The target is large ribosomal subunit protein uL29, from unclassified Cyanobacteriota.

Target sequence: MKKFSELAGLSNDELVKQRDEAYKALYEARFKRAVHQLNDTSVFRRNKHLIAQVETVLSRRQQEAVAAAQPQESH

Starting antibody Fv, numbered sequentially along each chain: VH: QVQLVQSGAEVKKPGASVKVSCKASGYTFTSYFINWVRQAPGQGLEWIGVILPKDGLTWLDQKFKDRVTITVDKSTSTAYMELSSLRSEDTAVYYCARGMLTNPSLAYWGQGTLVTVSS VL: EIVLTQSPATLSLSPGERATLSCRASESLSDFFIDFLNWFQQKPGQPPKLLIHAASKLASGVPSRFSGSGSGTDFTLTISSLEPEDFAVYFCQQDLSLPNTFGGGTKVEIK

Computed backbone of the complex, before any changes:
């Protein structure tokens, strides 16, 4: 989806901000559900998915940075 | 600098009510949960309840349900906790506390308000 | 509600020793890639001070000798080398579900 490609184009700082906003949204949704005021339960699935996407991008970037810091075996 | 400043100590008789205030400054009051926690002398911490100021929505521990009311005044950035039908067991220091920016962890605490209930 | 059990109730140690404090939850505190377990320090006459959030993340300004570990139901606060100012009571708290319960506390006494 275009949503993942948009995340893949963000800086690490921007990705962390997206993740933090998603966690805040999940916490508020849990609270509103506990007080019977949550109208849109899809907020859980949407924000969990966003967090997983951000973690995937950050993990790939960390692995690429480690690989770039080590000499490659080549012919 | 986030500050939570609470009202002064109170001495009450059994059966009375007490209303503790918690004035917030240094941040956007409506954007953060306010929690109330108490501690009886020499005892542990006991969570009372929470309010989301932007909506006025509260959740209260069942052991306090019919005796505690938590409210806010957005115009003064002040949270209140009122405990009714006081008993000697309600003698405690009462704290308000605020979470961190993106999670509920209680990073900021008021100085505490001692409420003494004695006959 | 989720019950938190802290052990030991009292820990008597000397400066420079390693302190290990336990907190056990009656239900898993893991959700959304986070363990919802906080650690607080409280000195006499003061409000609690947040040390650790999300089981292992140091709060701002907290010395690196403090660390949190564990996941699910079993959590540990470690003070790698006790300083005189670390004499205090330590509480765990869960913020996964309402009510956001506290453990009973562990008092760390410096011999």
């Amino acid at each position: 989806m275009k949503k993942f490609s948009e995340l893949a184009g963000l800086s690490n700082d921007e990705l962390v901000k997206q993740r933090d906003e998603a966690y805040k949204a999940l916490y508020e949704a849990r609270f509103k559900r506990a007080v019977h005021q949550l109208n849109d339960t899809s907020v859980f699935r949407r924000n969990k998915h966003l967090i997983a996407q951000v973690e995937t991008v950050l993990s790939r970037r960390q692995q690429e940075a480690v690989a770039a810091a080590q000499p490659q075996e080549s012919h | 600098q986030v500050q939570l400043v609470q009202s002064g100590a109170e001495v009450k008789k059994p059966g009375a009510s007490v209303k503790v205030s918690c004035k917030a400054s240094g941040y956007t009051f409506t954007s953060y949960f306010i929690n109330w926690v108490r501690q009886a002398p020499g005892q542990g911490l006991e969570w009372i309840g929470v309010i989301l100021p932007k909506d006025g929505l509260t959740w209260l521990d069942q052991k306090f349900k019919d005796r505690v009311t938590i409210t806010v005044d957005k115009s003064t950035s002040t949270a209140y906790m009122e405990l009714s039908s006081l008993r000697s067991e309600d003698t405690a220091v009462y704290y308000c506390a605020r979470g961190m920016l993106t999670n509920p962890s209680l990073a900021y605490w008021g100085q505490g308000t001692l409420v003494t209930v004695s006959s | 509600e989720i019950v938190l059990t802290q052990s030991p109730a009292t820990l008597s140690l000397s400066p420079g020793e390693r302190a290990t404090l336990s907190c056990r939850a009656s239900e898993s505190l893991s959700d959304f890639f986070i363990d919802f377990l906080n650690w607080f320090q409280q000195k006499p006459g003061q409000p609690p001070k947040l040390l650790i959030h999300a089981a292992s993340k140091l709060a701002s300004g907290v010395p690196s000798r403090f660390s949190g570990s564990g996941s699910g139901t079993d959590f540990t606060l470690t003070i790698s080398s006790l300083e005189p100012e670390d004499f205090a009571v330590y509480f765990c708290q869960q913020d996964l579900s309402l009510p956001n319960t506290f453990g009973g506390g562990t008092k760390v006494e410096i011999k």

Every structure and outcome here was computed, and none was tested by experiment.

The first mutant changed heavy-chain leucine 52 to isoleucine, in CDR-H2, where the leucine rested against target Phe31. It scored below the starting design. Isoleucine kept that contact, but heavy-chain Lys54 lost its salt bridge to target Glu28, and the light chain gave up contacts with target Tyr23 and Ile51. Branching closer to the backbone may have shifted how the antibody sat.

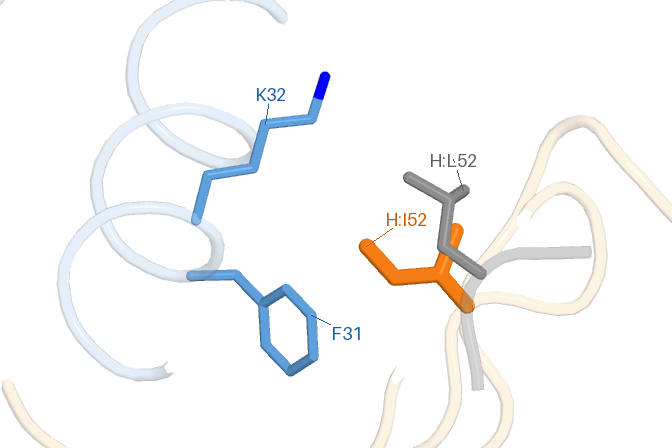
Heavy-chain leucine 52 to isoleucine beside target Phe31 and Lys32, with the old side chain gray, the new one orange and the target blue. Dashes in these pictures mark polar contacts in a single prediction; the discussion ignores those that don't recur across predictions.

The next combined heavy-chain proline 104 to isoleucine with light-chain aspartate 31 to proline. The original proline, in CDR-H3, lay against target Tyr27, while the CDR-L1 aspartate grazed target Arg30. The modelled interface deteriorated. Ile104 met target Tyr23 instead, Pro31 found no steady partner, and heavy-chain Thr102 left target Asp20. Proline restricts the backbone, so either mutation could have reshaped its loop.

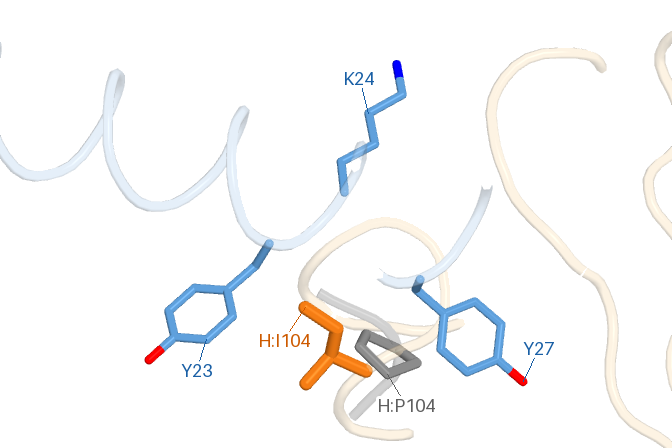
Heavy-chain proline 104 to isoleucine near target Tyr23, Lys24 and Tyr27, with the old binder overlaid on the new pose.

In CDR-L3, where light-chain leucine 96 only brushed target Arg30, the mutation was leucine 96 to lysine. This mutant was predicted to bind better and became the best design so far. Lys96 and its neighbor Asp95 both made backbone hydrogen bonds with Arg30, while light-chain Phe32 and Phe33 reached target Phe44 and Lys48, respectively. Lysine cannot form a salt bridge with arginine, so the benefit probably came from a better-seated loop.

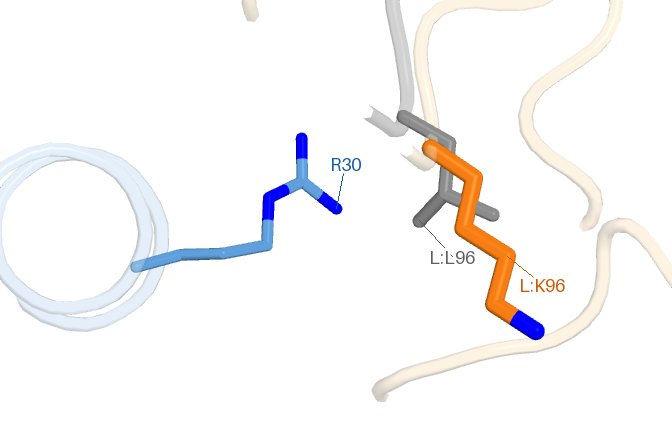
Light-chain leucine 96 to lysine beside target Arg30.

On that background came heavy-chain lysine 54 to arginine and leucine 57 to aspartate, both in CDR-H2. The lysine had paired with target Glu28, and the leucine lay across target Phe31, Lys32, Val35 and Gln37. The result was inferior by the score. Arg54 kept the salt bridge but sat near the like charge of Lys32. Asp57 paired with Lys32 but lost Gln37 and put a charge beside hydrophobic Phe31 and Val35. Either drawback might have outweighed the new pairing.

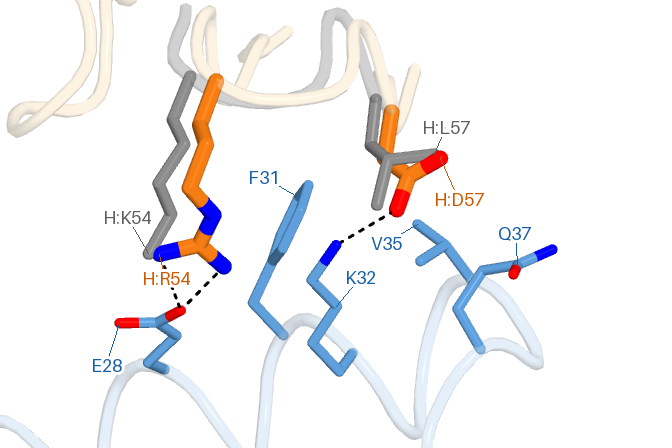
Heavy-chain lysine 54 to arginine and leucine 57 to aspartate, with target Glu28, Phe31, Lys32, Val35 and Gln37.

Heavy-chain phenylalanine 33 to histidine altered a CDR-H1 ring that leaned on target Tyr27 and Phe31. It gave a poorer predicted binder. Histidine kept both partners and hydrogen-bonded to Tyr27, but the Glu28 salt bridge and the backbone hydrogen bond from light-chain Phe32 to target Tyr23 disappeared. A smaller, more polar ring may suit this aromatic patch less well.

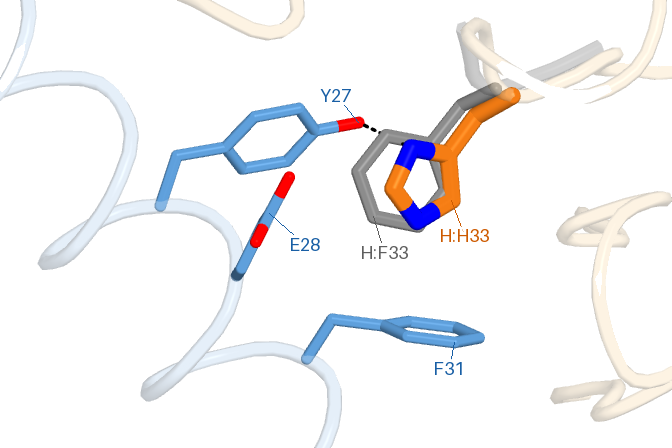
Heavy-chain phenylalanine 33 to histidine among target Tyr27, Glu28 and Phe31.

Another CDR-H2 mutation, heavy-chain threonine 58 to leucine, replaced a residue in faint contact with target Phe31 and Val35. The mutant scored far below the best design so far. Leucine itself hardly met the target, but heavy-chain Asp55 lost its salt bridge to target Lys32, and heavy-chain Trp59 traded target Ala34 for Phe31. The added bulk may have displaced these neighbors.

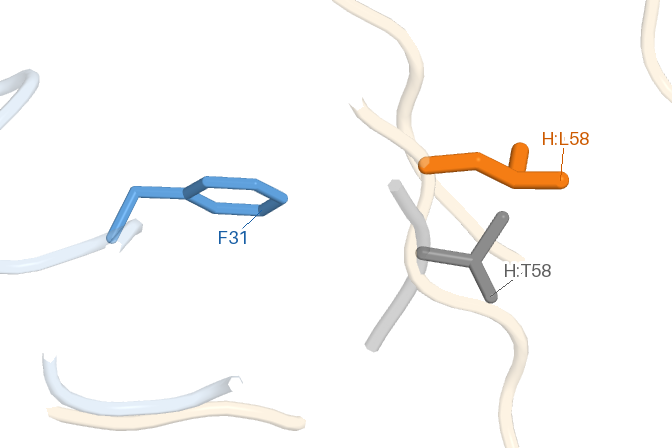
Heavy-chain threonine 58 to leucine near target Phe31.

Heavy-chain asparagine 103 to tryptophan enlarged a CDR-H3 residue that just reached target Tyr27. The design was predicted to bind worse. Tryptophan settled against target Tyr23, while light-chain Phe32, Phe33 and Phe36 lost target Phe44, Lys48 and Arg30, respectively. Its double ring may have crowded CDR-L1, which also used Tyr23.

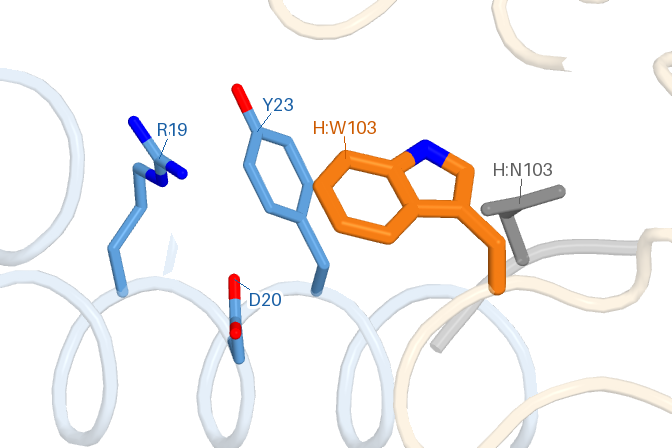
Heavy-chain asparagine 103 to tryptophan with target Arg19, Asp20 and Tyr23.

Light-chain leucine 98 to alanine shortened a CDR-L3 side chain that skimmed target Phe31 and Ala34. The modelled interface deteriorated sharply. Alanine made no lasting contact, and light-chain Phe32 lost its Tyr23 hydrogen bond and its packing against target Arg30 and Phe44. Despite its light touch, the leucine may have filled space that steadied the pose.

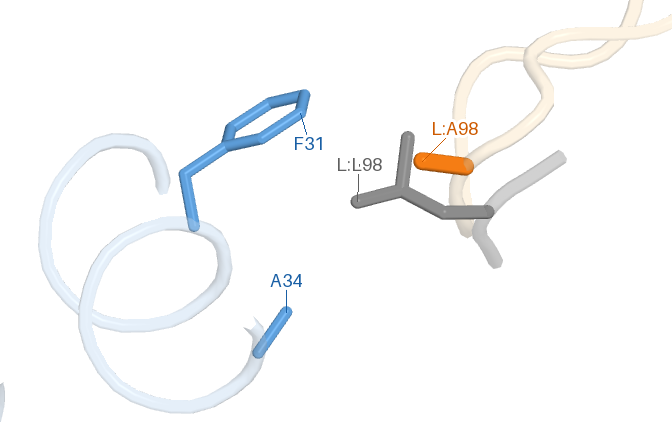
Light-chain leucine 98 to alanine near target Phe31 and Ala34.

Heavy-chain tryptophan 59 to isoleucine was then paired with light-chain phenylalanine 32 to isoleucine. The tryptophan covered target Ala34 and Val35. The phenylalanine, in CDR-L1, lay among target Leu26, Arg30, Phe44 and Lys48, with its backbone bonded to Tyr23. This was a much poorer predicted binder. Ile59 kept its partners and added target Phe31. Ile32 kept the hydrogen bond and picked up Tyr23 and Ile51 packing, but lost Arg30 and Phe44. Broad rings may fill these sites better, though the loss cannot be assigned to either mutation alone.

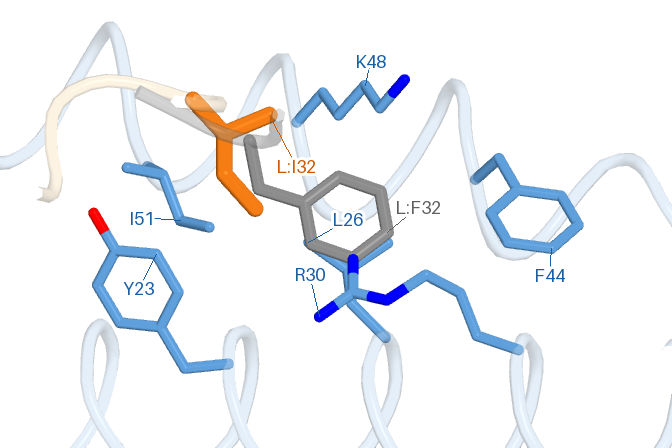
Light-chain phenylalanine 32 to isoleucine among target Tyr23, Leu26, Arg30, Phe44, Lys48 and Ile51.

The next mutant carried heavy-chain threonine 102 to tyrosine and light-chain leucine 98 to tyrosine. The CDR-H3 threonine sat against target Asp20, and the leucine had its faint contact with target Phe31 and Ala34. The pair was superior by the score, and both mutations joined Lys96 in the best design so far. Tyr102 stayed on Asp20, Tyr98 packed properly against Phe31 and Ala34, and heavy-chain Phe33 reached target Glu28. Fuller packing at position 98 would fit the alanine result, but neither tyrosine was tested alone.

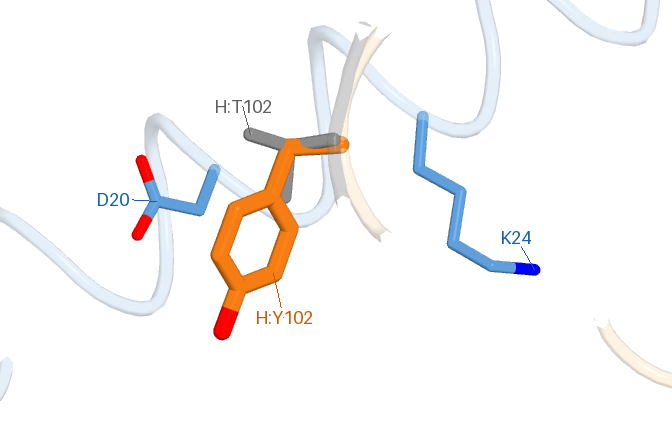
Heavy-chain threonine 102 to tyrosine beside target Asp20 and Lys24.

From there, heavy-chain phenylalanine 33 to tyrosine was combined with light-chain isoleucine 34 to serine. The phenylalanine now touched target Glu28 and Phe31, and the CDR-L1 isoleucine rested on target Tyr23. The mutant scored below its parent. Tyr33 held only Phe31, Ser34 merely grazed target Tyr27, and light-chain Phe32 came away from Tyr23 and Arg30. Both mutations added polarity at packing positions, and either could have been responsible.

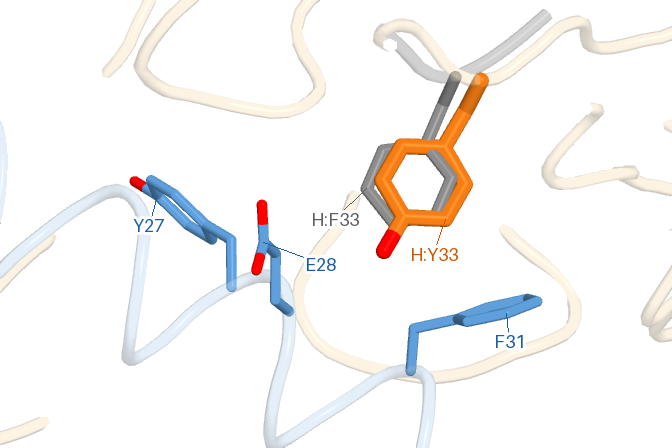
Heavy-chain phenylalanine 33 to tyrosine with target Tyr27, Glu28 and Phe31.

Light-chain asparagine 100 to tyrosine changed a CDR-L3 residue with no regular target partner. Predicted binding was about the same, and the mutation was not kept. Tyrosine hydrogen-bonded to target Arg30, but that arginine lost its salt bridge with light-chain Asp31 and its packing with light-chain Phe32 and Phe36. The gain and losses seem to have cancelled.

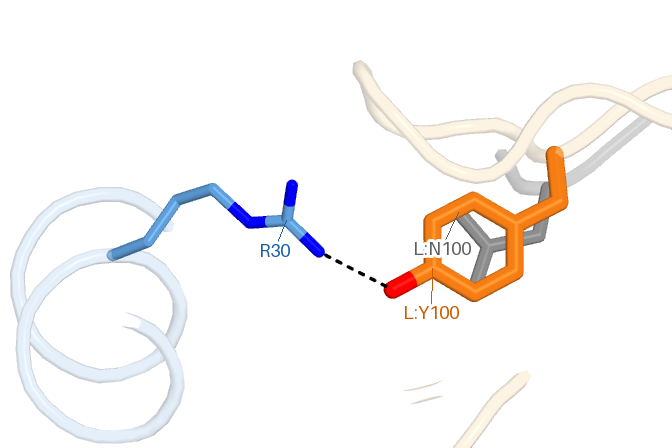
Light-chain asparagine 100 to tyrosine beside target Arg30.

Light-chain isoleucine 34 to arginine revisited the residue resting on target Tyr23. This design was inferior by the score. Arginine went to target Tyr27, packing and hydrogen-bonding there, and light-chain Phe32 again lost Tyr23 and Arg30. The same losses had accompanied serine, suggesting that a hydrophobic residue here helps hold CDR-L1 in place.

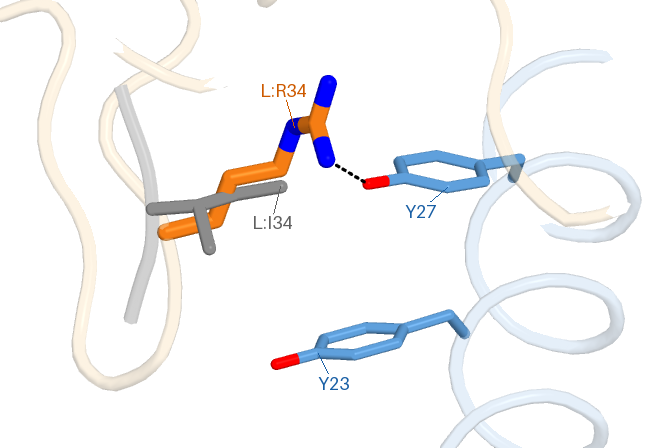
Light-chain isoleucine 34 to arginine with target Tyr23 and Tyr27.

Heavy-chain asparagine 103 to tyrosine came next, together with light-chain phenylalanine 32 to tyrosine. The asparagine was at the fringe of target Tyr27, while the phenylalanine touched target Tyr23, Leu26, Arg30, Phe44 and Lys48. The mutant scored about level with the best design so far, which stayed in place. Tyr103 packed against Tyr23 and hydrogen-bonded to target Asp20. Tyr32 retained only the Tyr23 backbone bond and Lys48 packing, and the Glu28 salt bridge also went. One mutation may have offset the other.

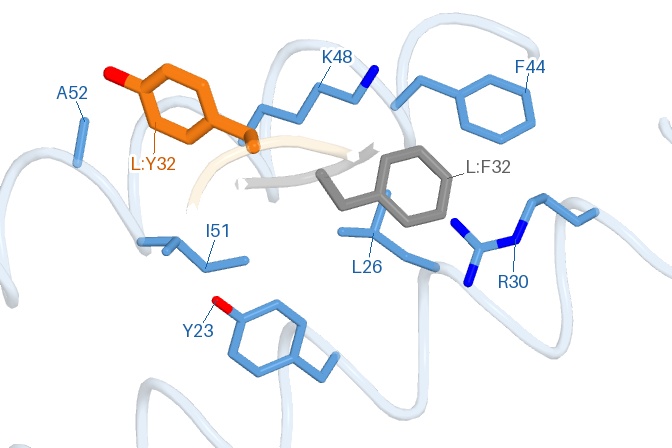
Light-chain phenylalanine 32 to tyrosine among target Tyr23, Leu26, Arg30, Phe44, Lys48, Ile51 and Ala52.

Heavy-chain tyrosine 102 to phenylalanine removed the hydroxyl from the ring lying on target Asp20. The modelled interface was essentially as good as before, and tyrosine was retained. Phenylalanine kept Asp20 and also touched target Lys24, so the hydroxyl appeared dispensable.

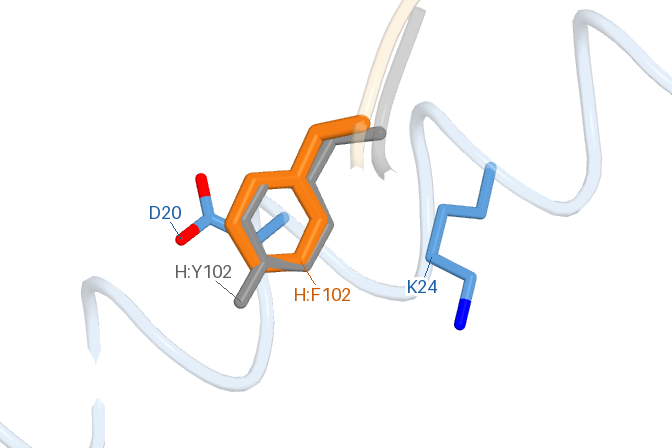
Heavy-chain tyrosine 102 to phenylalanine beside target Asp20 and Lys24.

Heavy-chain threonine 58 to alanine was tried with heavy-chain leucine 101 to tyrosine. The threonine brushed target Phe31 and Val35, and the CDR-H3 leucine brushed target Lys24. Predicted binding hardly moved, and neither mutation was carried forward. Alanine kept the same faint contacts, consistent with position 58 tolerating small residues. Tyr101 packed against target Glu21 and Lys24 and hydrogen-bonded to Glu21. The contacts do not explain why this brought no net gain.

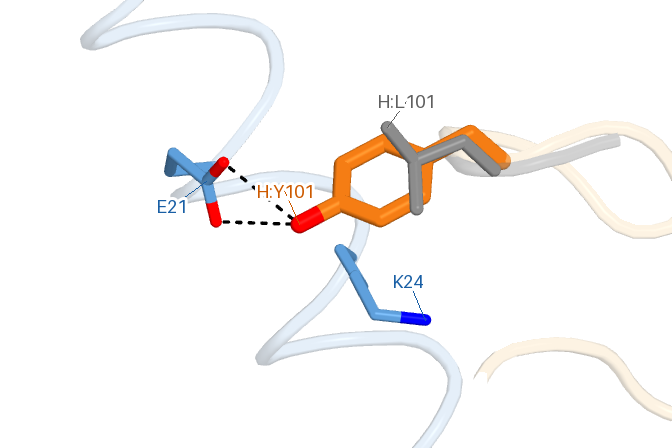
Heavy-chain leucine 101 to tyrosine with target Glu21 and Lys24.

Light-chain lysine 96 to tyrosine replaced the residue whose backbone bonded to target Arg30. The mutant was predicted to bind worse. Tyrosine preserved that bond and packed against the arginine, but light-chain Asp95 and Phe36 lost Arg30, and light-chain Phe33 lost target Lys48. Flexible, polar lysine may accommodate this arrangement better than either leucine or tyrosine.

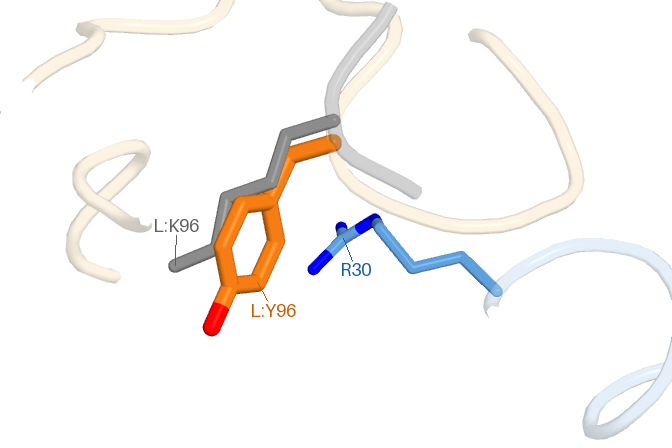
Light-chain lysine 96 to tyrosine beside target Arg30.

The best design overall carried light-chain leucine 96 to lysine, light-chain leucine 98 to tyrosine and heavy-chain threonine 102 to tyrosine. It scored far above the start, although its predicted interface was only moderately confident.

Final sequence: VH: QVQLVQSGAEVKKPGASVKVSCKASGYTFTSYFINWVRQAPGQGLEWIGVILPKDGLTWLDQKFKDRVTITVDKSTSTAYMELSSLRSEDTAVYYCARGMLYNPSLAYWGQGTLVTVSS VL: EIVLTQSPATLSLSPGERATLSCRASESLSDFFIDFLNWFQQKPGQPPKLLIHAASKLASGVPSRFSGSGSGTDFTLTISSLEPEDFAVYFCQQDKSYPNTFGGGTKVEIK

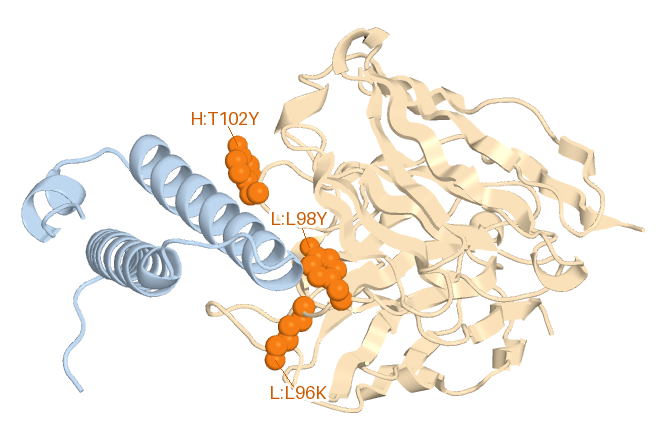
The whole final complex, with the target pale blue, the binder pale orange and the mutated side chains as orange spheres.

For this target, the predictions favor hydrophobic cover over the helical patch of Phe31, Ala34 and Val35. Heavy-chain Phe33, Val50, Leu52, Leu57 and Trp59 supplied it, along with light-chain Tyr98. Beside that patch, heavy-chain Lys54 and Asp55 matched the charges of target Glu28 and Lys32. In CDR-H3, the models favor keeping Pro104 against target Tyr27 and accept either tyrosine or phenylalanine at position 102 against target Asp20.

On the light-chain side, they favor aromatic Phe32 and Phe33 and hydrophobic Ile34 over the surface formed by target Tyr23, Leu26, Phe44, Lys48 and Ile51. Target Arg30 was best served by light-chain Asp31's negative charge, packing from light-chain Phe32 and Phe36, and backbone hydrogen bonds from light-chain Asp95 and Lys96.

The predictions argue against polar replacements at heavy-chain 33 or light-chain 34, leucine's bulk at heavy-chain 58, tryptophan at heavy-chain 103, and shrinking light-chain 98. They also discourage judging a mutation by its own new contacts, since an added hydrogen bond or ring contact often came with losses elsewhere in the interface.